Side-chain swaps in an antibody Fv against a Klebsiella pneumoniae dehydrogenase

The surface covered by the binder was a patch of loops and short helical stretches, where tyrosine and proline rings lay among serines and acidic side chains. It belonged to a Klebsiella pneumoniae protein related to the short-chain alcohol dehydrogenases.

Target sequence: MTGVDILVNNAGIYGPQDFYATDDATWDNYWQTNVMSGVRLSRGLLPAMVSKGWGRVVFISSESARNIPADMIHYGVTKTAQLSLARGLAKYVAGSGVTVNSVLPGPTISDALPKC

Starting Fv: VH: EVQLQESGPSLVKPSQTLSLTCSVTGDSDTGSSSSWIRKFPGNKLEYMGYIIDIRKTYYHPSLKSRISITRDTSKNQYYLQLNSVTTEDTATYYCARNTMKYWGQGTSVTVSS VL: DIVLTQSPATLSVTPGDSVSLSCRASQSVKKYLHWYQQKSHESPRLLIKYTSRSISGIPSRFSGSGSGTDFTLSINSVETEDFGMYFCQQLYEGPWTFGGGTKLEIK

Predicted starting complex, target first:
């Protein structure tokens, strides 16, 4: 009875940096920290949740996953990747009693952008 | 065009909290970083910090214990709070977006008894 | 903190002159250096980003060069509208710091 029942993936780094100034090492660092952390934790913990028939996995993403900021594209890309990861895992474990969801912190709902 | 406007008090007493609002219009890149910068008497500029999203912030280390930057995306506004001000916080305060591509007009704040 | 030293503190010129403004960093900031103009009673205006990259709407007479610790803003044929303060800023390492400024004034 001692397994993890709820996983909240909320690790990440962020910061503005121009697209042309963002080197490959920075791209890799953001990928490892923001995306692979959730991959590793989910890979490690999902089997026990599925075996129990109950669990909740939540990815804390960002408004930046949909409204990609021009001054930190590298960050926004990793936040969109988290949405894809959550959706893929949700489909993978469907019907097991385990759910996987994303939360995008922020009040934005059905709004159109003022200039789009 | 993107326009930013600071608003808030022009005079604050020592030990009080300075609260400023930045109102943003015309910005199609609402996800970009939102910053506060101040200019002291004598033309010295200091980068105070930024917010992205609702709660991902960076603060200048010397201000970290008393600064808060927050936003309300439904109003297209973001805010500066600076607690426990002293006369050394007297400055013109600017809001800026997209890594200082767009600047507000600036608002002059004097901290005095 | 990375200190940026701008020189000269004041530069007096006649319209039509070409000038160079210096920004020197206390340690390498690679190419992560911006230049700003601030005229009297106005907010700062971004002129050049990342050492030498142009900004839409900025006259082509403004250009930037340098790397590491030594950076230059060049103004080819100064116009009367160019007088004011010029600041550099490094964005390599937090806290992001500004130089003390150079005042460009009419001779």
């Amino acid at each position: 009875m001692t397994g993890v029942d709820i996983l909240v993936n909320n690790a990440g780094i962020y910061g503005p940096q121009d697209f042309y100034a963002t080197d490959d090492a920075t791209w890799d660092n953001y990928w490892q920290t923001n995306v692979m952390s959730g991959v590793r934790l989910s890979r490690g913990l999902l089997p026990a949740m599925v075996s129990k028939g109950w669990g909740r996995v939540v990815f804390i993403s960002s408004e930046s996953a949909r409204n990609i900021p021009a001054d930190m594209i590298h960050y926004g890309v990793t936040k969109t990747a988290q949405l894809s990861l959550a959706r893929g895992l949700a489909k993978y474990v469907a019907g097991s009693g385990v759910t996987v969801n994303s939360v995008l912190p922020g009040p934005t709902i059905s709004d159109a952008l003022p200039k789009c | 065009e993107v326009q930013l406007q600071e608003s808030g008090p022009s005079l604050v007493k020592p030990s009080q909290t300075l609260s400023l609002t930045c109102s943003v219009t015309g910005d199609s890149d609402t996800g970009s970083s939102s910053s506060w910068i101040r200019k002291f008497p004598g033309n010295k500029l200091e980068y105070m910090g930024y917010i992205i999203d609702i709660r991902k912030t960076y603060y200048h280390p010397s201000l970290k214990s008393r600064i808060s930057i927050t936003r309300d995306t439904s109003k297209n506004q973001y805010y500066l709070q600076l607690n426990s001000v002293t006369t050394e916080d007297t400055a013109t305060y600017y809001c800026a977006r997209n890594t200082m591509k767009y600047w507000g007009q600036g608002t002059s704040v004097t901290v005095s008894s | 903190d990375i200190v940026l030293t701008q020189s000269p503190a004041t530069l007096s010129v006649t319209p039509g002159d070409s000038v160079s403004l210096s920004c020197r960093a206390s340690q390498s900031v690679k190419k992560y250096l911006h230049w700003y103009q601030q005229k009297s009673h106005e907010s700062p205006r971004l002129l050049i980003k990342y050492t030498s990259r142009s900004i839409s709407g900025i006259p082509s007479r403004f250009s930037g060069s340098g790397s590491g610790t030594d950076f230059t803003l060049s103004i080819n044929s100064v116009e009367t509208e160019d007088f004011g303060m010029y600041f550099c800023q490094q964005l390599y390492e937090g806290p992001w710091t500004f130089g003390g400024g150079t005042k460009l004034e009419i001779k």

All structures and effects on binding were computed, not measured. Binder residues carry HC or LC for the heavy or light chain, each numbered sequentially, and unprefixed residues belong to the target. Each variant was made from the best design so far, called the parent.

In the starting model, the first heavy-chain loop touched N67, A70 and D71, and the third also bonded to D71. The second lay against Y14, P16, M72 and Y75, while the light chain covered D18, Y20 and A21.

The first variant carried G to N at HC position 31 and T to L at HC position 99. According to the prediction, it bound better than the starting design, and it became the parent. HC N31 formed hydrogen bonds to S64 and the N67 backbone, where glycine had only grazed the surface. HC L99 gave up threonine's side-chain bond to D71 but kept the backbone bond and packed against P16, Q17, D18 and D71. Either swap could have supplied the gain.

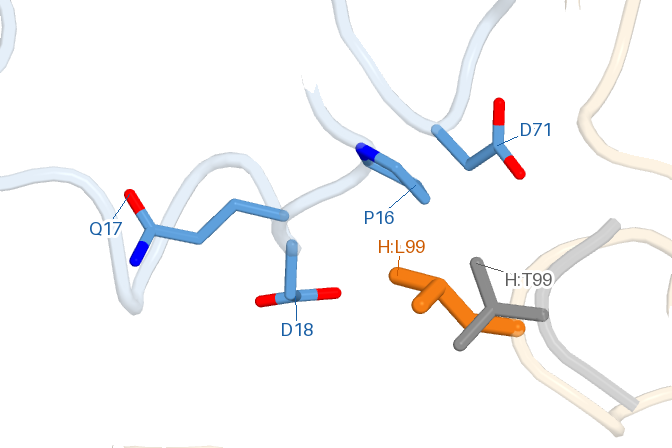
T to L at HC position 99 beside P16, Q17, D18 and D71, with the old side chain gray, the new one orange and target residues blue. These views use one predicted model apiece and draw its polar contacts as dashes; the discussion ignores those that don't recur across predictions.

Applied to the parent, S to I at HC position 32, L to T at HC position 99 and K to R at LC position 49 strongly disfavored predicted binding. No reliable pose emerged. Losing the leucine's packing plausibly contributed, but threonine had been tolerated at the start, so crowding near P69 or a disturbed salt bridge to D18 may also have mattered.

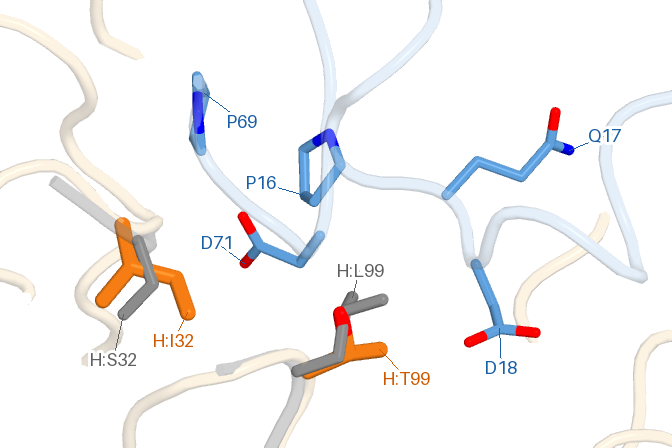
L to T at HC position 99 and S to I at HC position 32, near P16, P69 and D71.

It seemed from the model that T to M at HC position 30, I to L at HC position 54 and L to V at HC position 99 left affinity lower. HC M30 lost the hydrogen bond to N67, and the shorter HC V99 reached only D71. HC L54 still lay against G106, making the other two swaps likelier causes.

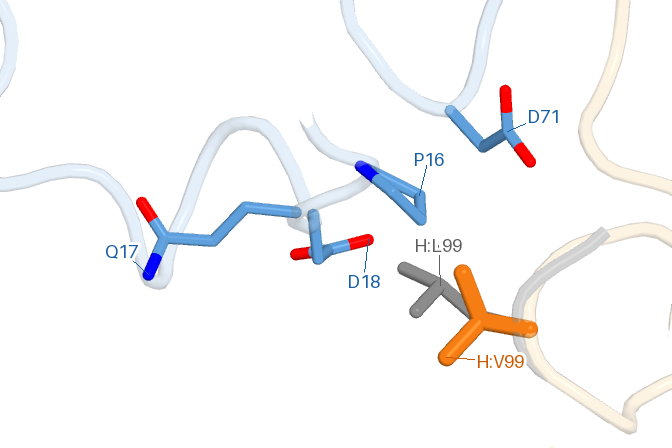
L to V at HC position 99, with P16, Q17, D18 and D71.

With I to V at HC position 52, Y to K at LC position 32 and E to K at LC position 93, the binder's modelled hold tightened, and all three were carried forward. HC V52 kept Y14 and M72 and exchanged Y75 for P16. LC K32 bonded to Q17 instead of the A21 backbone. LC K93 made no lasting contact, although added positive charge may have suited this acidic surface.

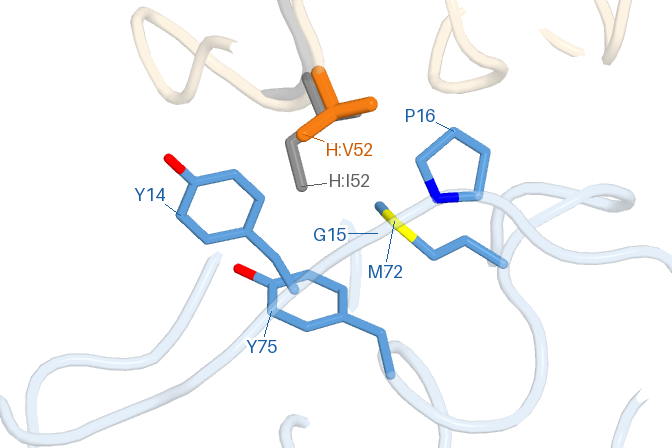
I to V at HC position 52, among Y14, P16, M72 and Y75.

The variant with S to T at HC position 33 and V to I at HC position 52 lost predicted binding strength against the parent. HC T33 kept serine's contacts, but HC I52 lost P16, and HC L99 lost its backbone bond to D71. Each swap added a carbon, suggesting little spare room around P16.

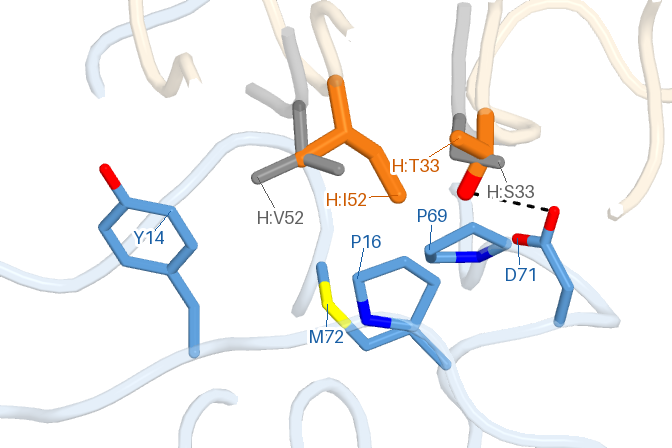
V to I at HC position 52 and S to T at HC position 33, with Y14, P16, D71 and M72.

The binder was next modified through D to M at HC position 29, I to L at HC position 54 and R to V at LC position 53, and its computed affinity fell. HC D29 had rested on P69 and A70 and bonded to the A70 backbone, whereas methionine found no stable partner. This was the likeliest cause, since the other positions retained G106 and Y20.

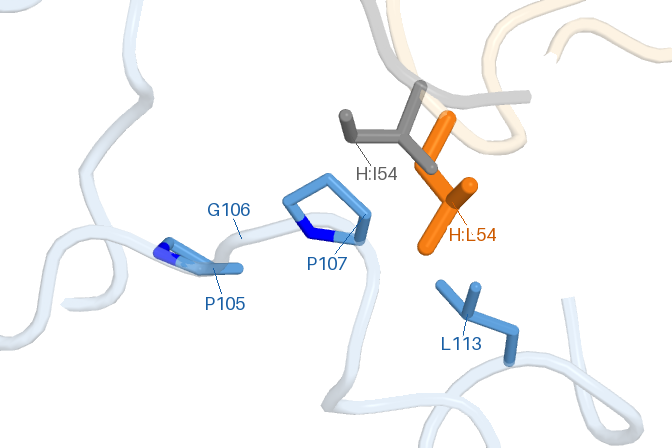
I to L at HC position 54, beside G106 and P107.

According to the prediction, the variant with S to D at HC position 32, Y to H at HC position 50 and Y to G at LC position 50 bound worse than the parent. HC D32 bonded to the A70 backbone but brought its negative charge close to D71, and HC D29 lost its contacts. HC H50 no longer reached Y14, and LC G50 left Y20 and A21 without that ring's packing. Any of these could have hurt.

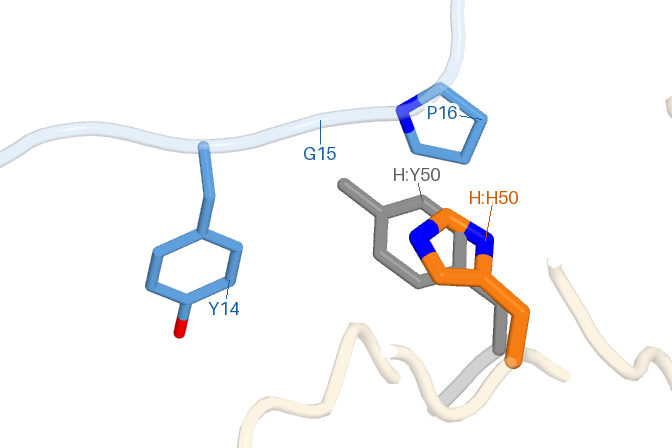
Y to H at HC position 50, with Y14, G15 and P16.

Applied together, D to Q at HC position 29 and K to R at LC position 32 disfavored binding in the model. LC R32 kept Q17 and added a bond to the A21 backbone, but HC Q29 lost P69 and A70. Polarity alone apparently could not replace the short, charged aspartate.

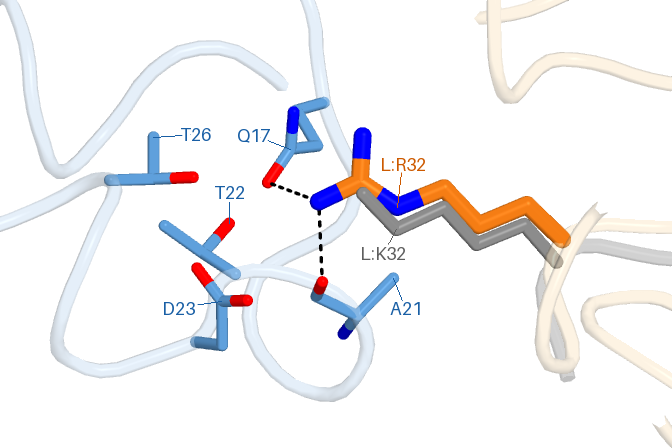
K to R at LC position 32, near Q17, A21 and D23.

Swapping Y to S at HC position 50 and L to A at HC position 99 appeared to leave predicted affinity far lower. The variant could not be placed with confidence. In the parent both large side chains had packed against P16, so shortening them together probably removed much of the nonpolar contact with that loop.

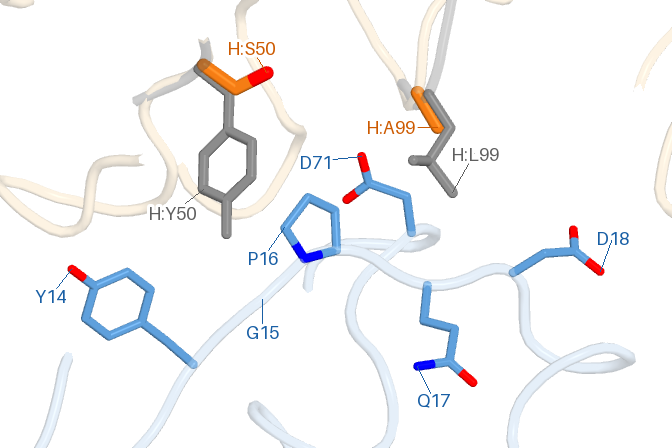
L to A at HC position 99 and Y to S at HC position 50, laid onto the parent's pose beside Y14, P16, D18 and D71.

With N to V at HC position 31, D to R at HC position 53 and N to Q at HC position 98, the expected hold loosened greatly. There was no dependable pose to inspect. Valine could not have repeated asparagine's side-chain bond to N67, and a long, positive arginine probably fitted poorly where aspartate had accepted bonds from the S62 and Y75 hydroxyls.

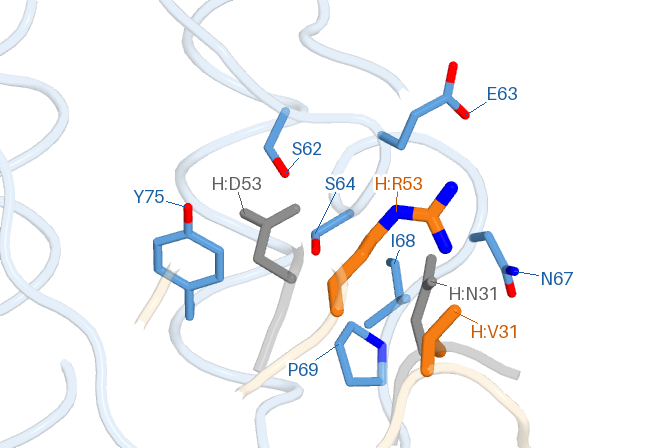
D to R at HC position 53 and N to V at HC position 31, with S62, N67, P69 and Y75.

The interaction modelled with V to T at HC position 52 and K to N at HC position 56 lost much of the parent's strength. Its geometry remained uncertain. Threonine resembles valine in shape but would have put a hydroxyl among Y14, P16 and M72, while asparagine lacked the long carbon chain that lysine had laid against Y14.

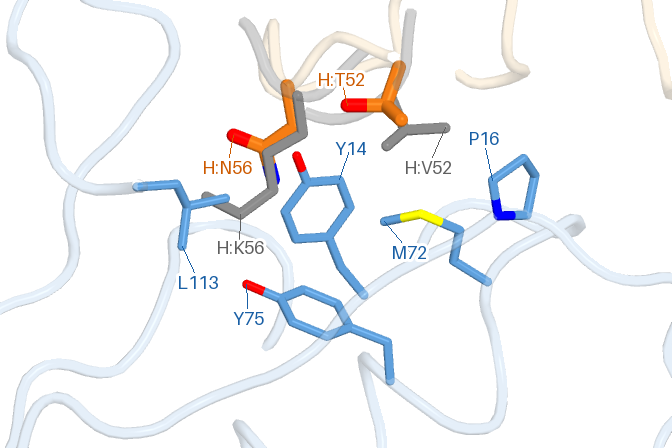
V to T at HC position 52 and K to N at HC position 56, with Y14, P16, M72 and Y75.

When the parent was modified through S to F at HC position 28, T to N at HC position 30 and Y to L at HC position 50, predicted affinity fell sharply. HC F28 made no steady contact, and HC N30 kept the bond to N67. HC L50 lost Y14, and HC L99 lost D18 and its backbone bond to D71. The missing ring was a plausible cause, though these contacts hardly explained so large a fall.

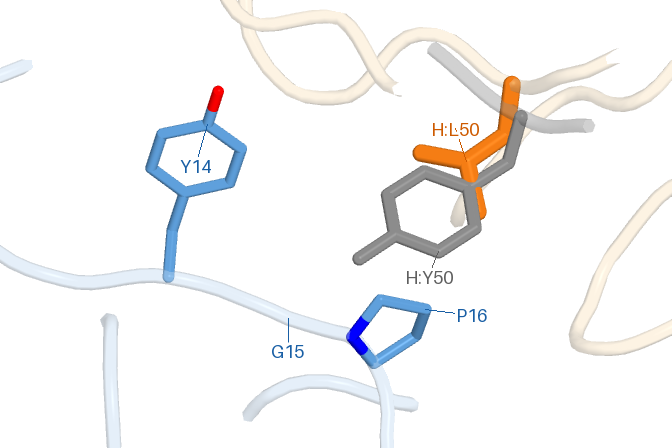
Y to L at HC position 50, beside Y14, G15 and P16.

According to the prediction, the variant with Y to W at HC position 50 and D to E at HC position 53 bound about as well as the parent, which was retained. HC W50 covered Y14, G15 and P16, and HC E53 bonded to S62, S64 and Y75, but HC V52 and HC T57 lost Y14. Extra size seemed tolerable when the ring and the acid were preserved.

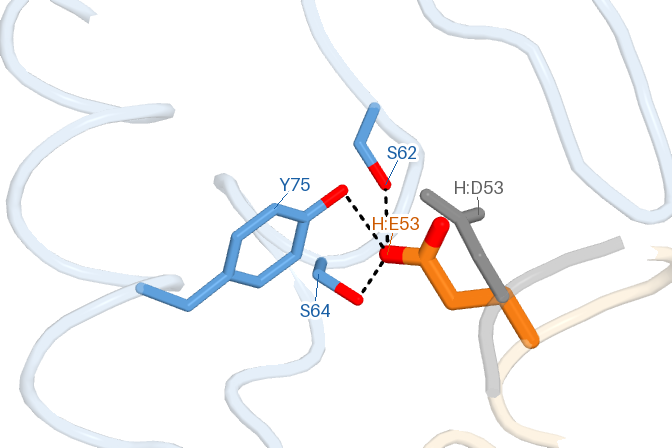
D to E at HC position 53, with S62, S64 and Y75.

Applied to the parent, I to M at HC position 54, N to K at HC position 98 and Y to H at LC position 50 favored predicted binding, giving a new parent. The flexible HC M54 extended beyond G106 to P107 and S110. LC H50 kept a ring against Y20 and A21 and added a bond to the Y20 backbone. HC K98 only brushed D71, though their opposite charges may have helped. Elsewhere, HC S32 gained bonds to A70 and D71. No single swap could be credited.

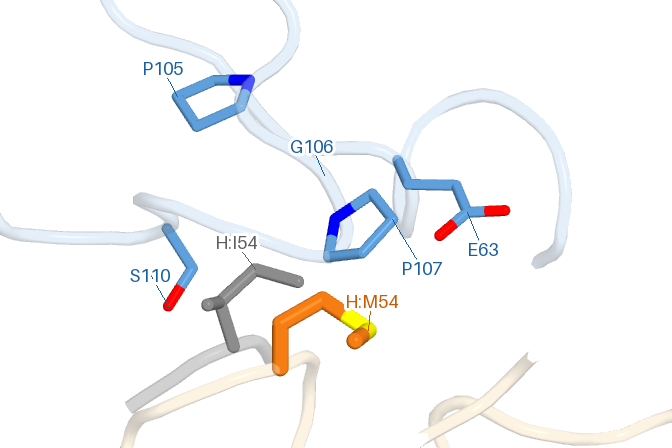
I to M at HC position 54, beside G106, P107 and S110.

It seemed that R to Q at LC position 53, I to L at LC position 55 and Y to D at LC position 92 left computed affinity about where it was, and the parent was kept. LC Q53 lay against Y20 as arginine had, and the other two positions had no persistent contact before or after.

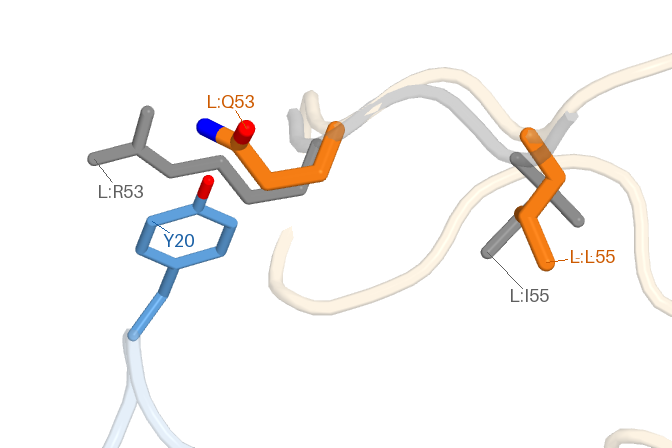
R to Q at LC position 53 and I to L at LC position 55, with Y20.

The best design was the fourteenth variant, combining HC N31, HC V52, HC M54, HC K98, HC L99, LC K32, LC H50 and LC K93. It was predicted to bind far better than the start, with moderate confidence in its interface.

Final Fv: VH: EVQLQESGPSLVKPSQTLSLTCSVTGDSDTNSSSSWIRKFPGNKLEYMGYIVDMRKTYYHPSLKSRISITRDTSKNQYYLQLNSVTTEDTATYYCARKLMKYWGQGTSVTVSS VL: DIVLTQSPATLSVTPGDSVSLSCRASQSVKKKLHWYQQKSHESPRLLIKHTSRSISGIPSRFSGSGSGTDFTLSINSVETEDFGMYFCQQLYKGPWTFGGGTKLEIK

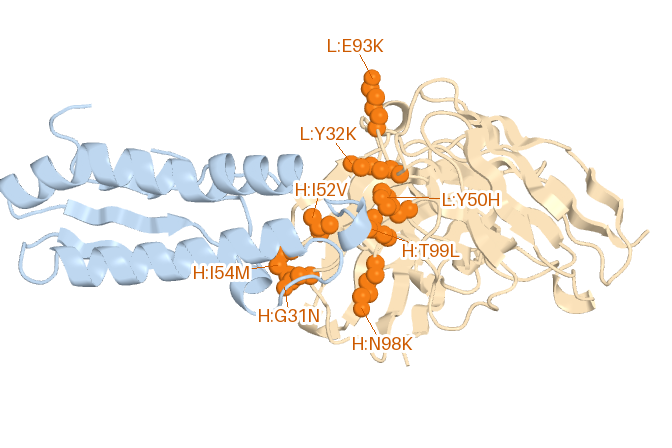
The final complex, with the target pale blue, the binder pale orange and side chains that differ from the start as orange spheres.

Although swaps always came in groups, the predictions favored nonpolar packing around Y14 and P16, with a large aromatic ring at HC position 50, valine at HC position 52 and leucine at HC position 99. The loop from N67 to D71 was best matched by short, polar side chains at HC positions 29 to 33, and the hydroxyls of S62, S64 and Y75 by an acid at HC position 53. The favored design also set HC M54 against P107, HC K56 against Y14, LC K49 against D18 and LC H50 against Y20. The predictions disfavored variants that shortened the side chains at HC positions 50 or 99, replaced HC D29, enlarged HC S32, made HC V52 polar or reversed the charge of HC D53.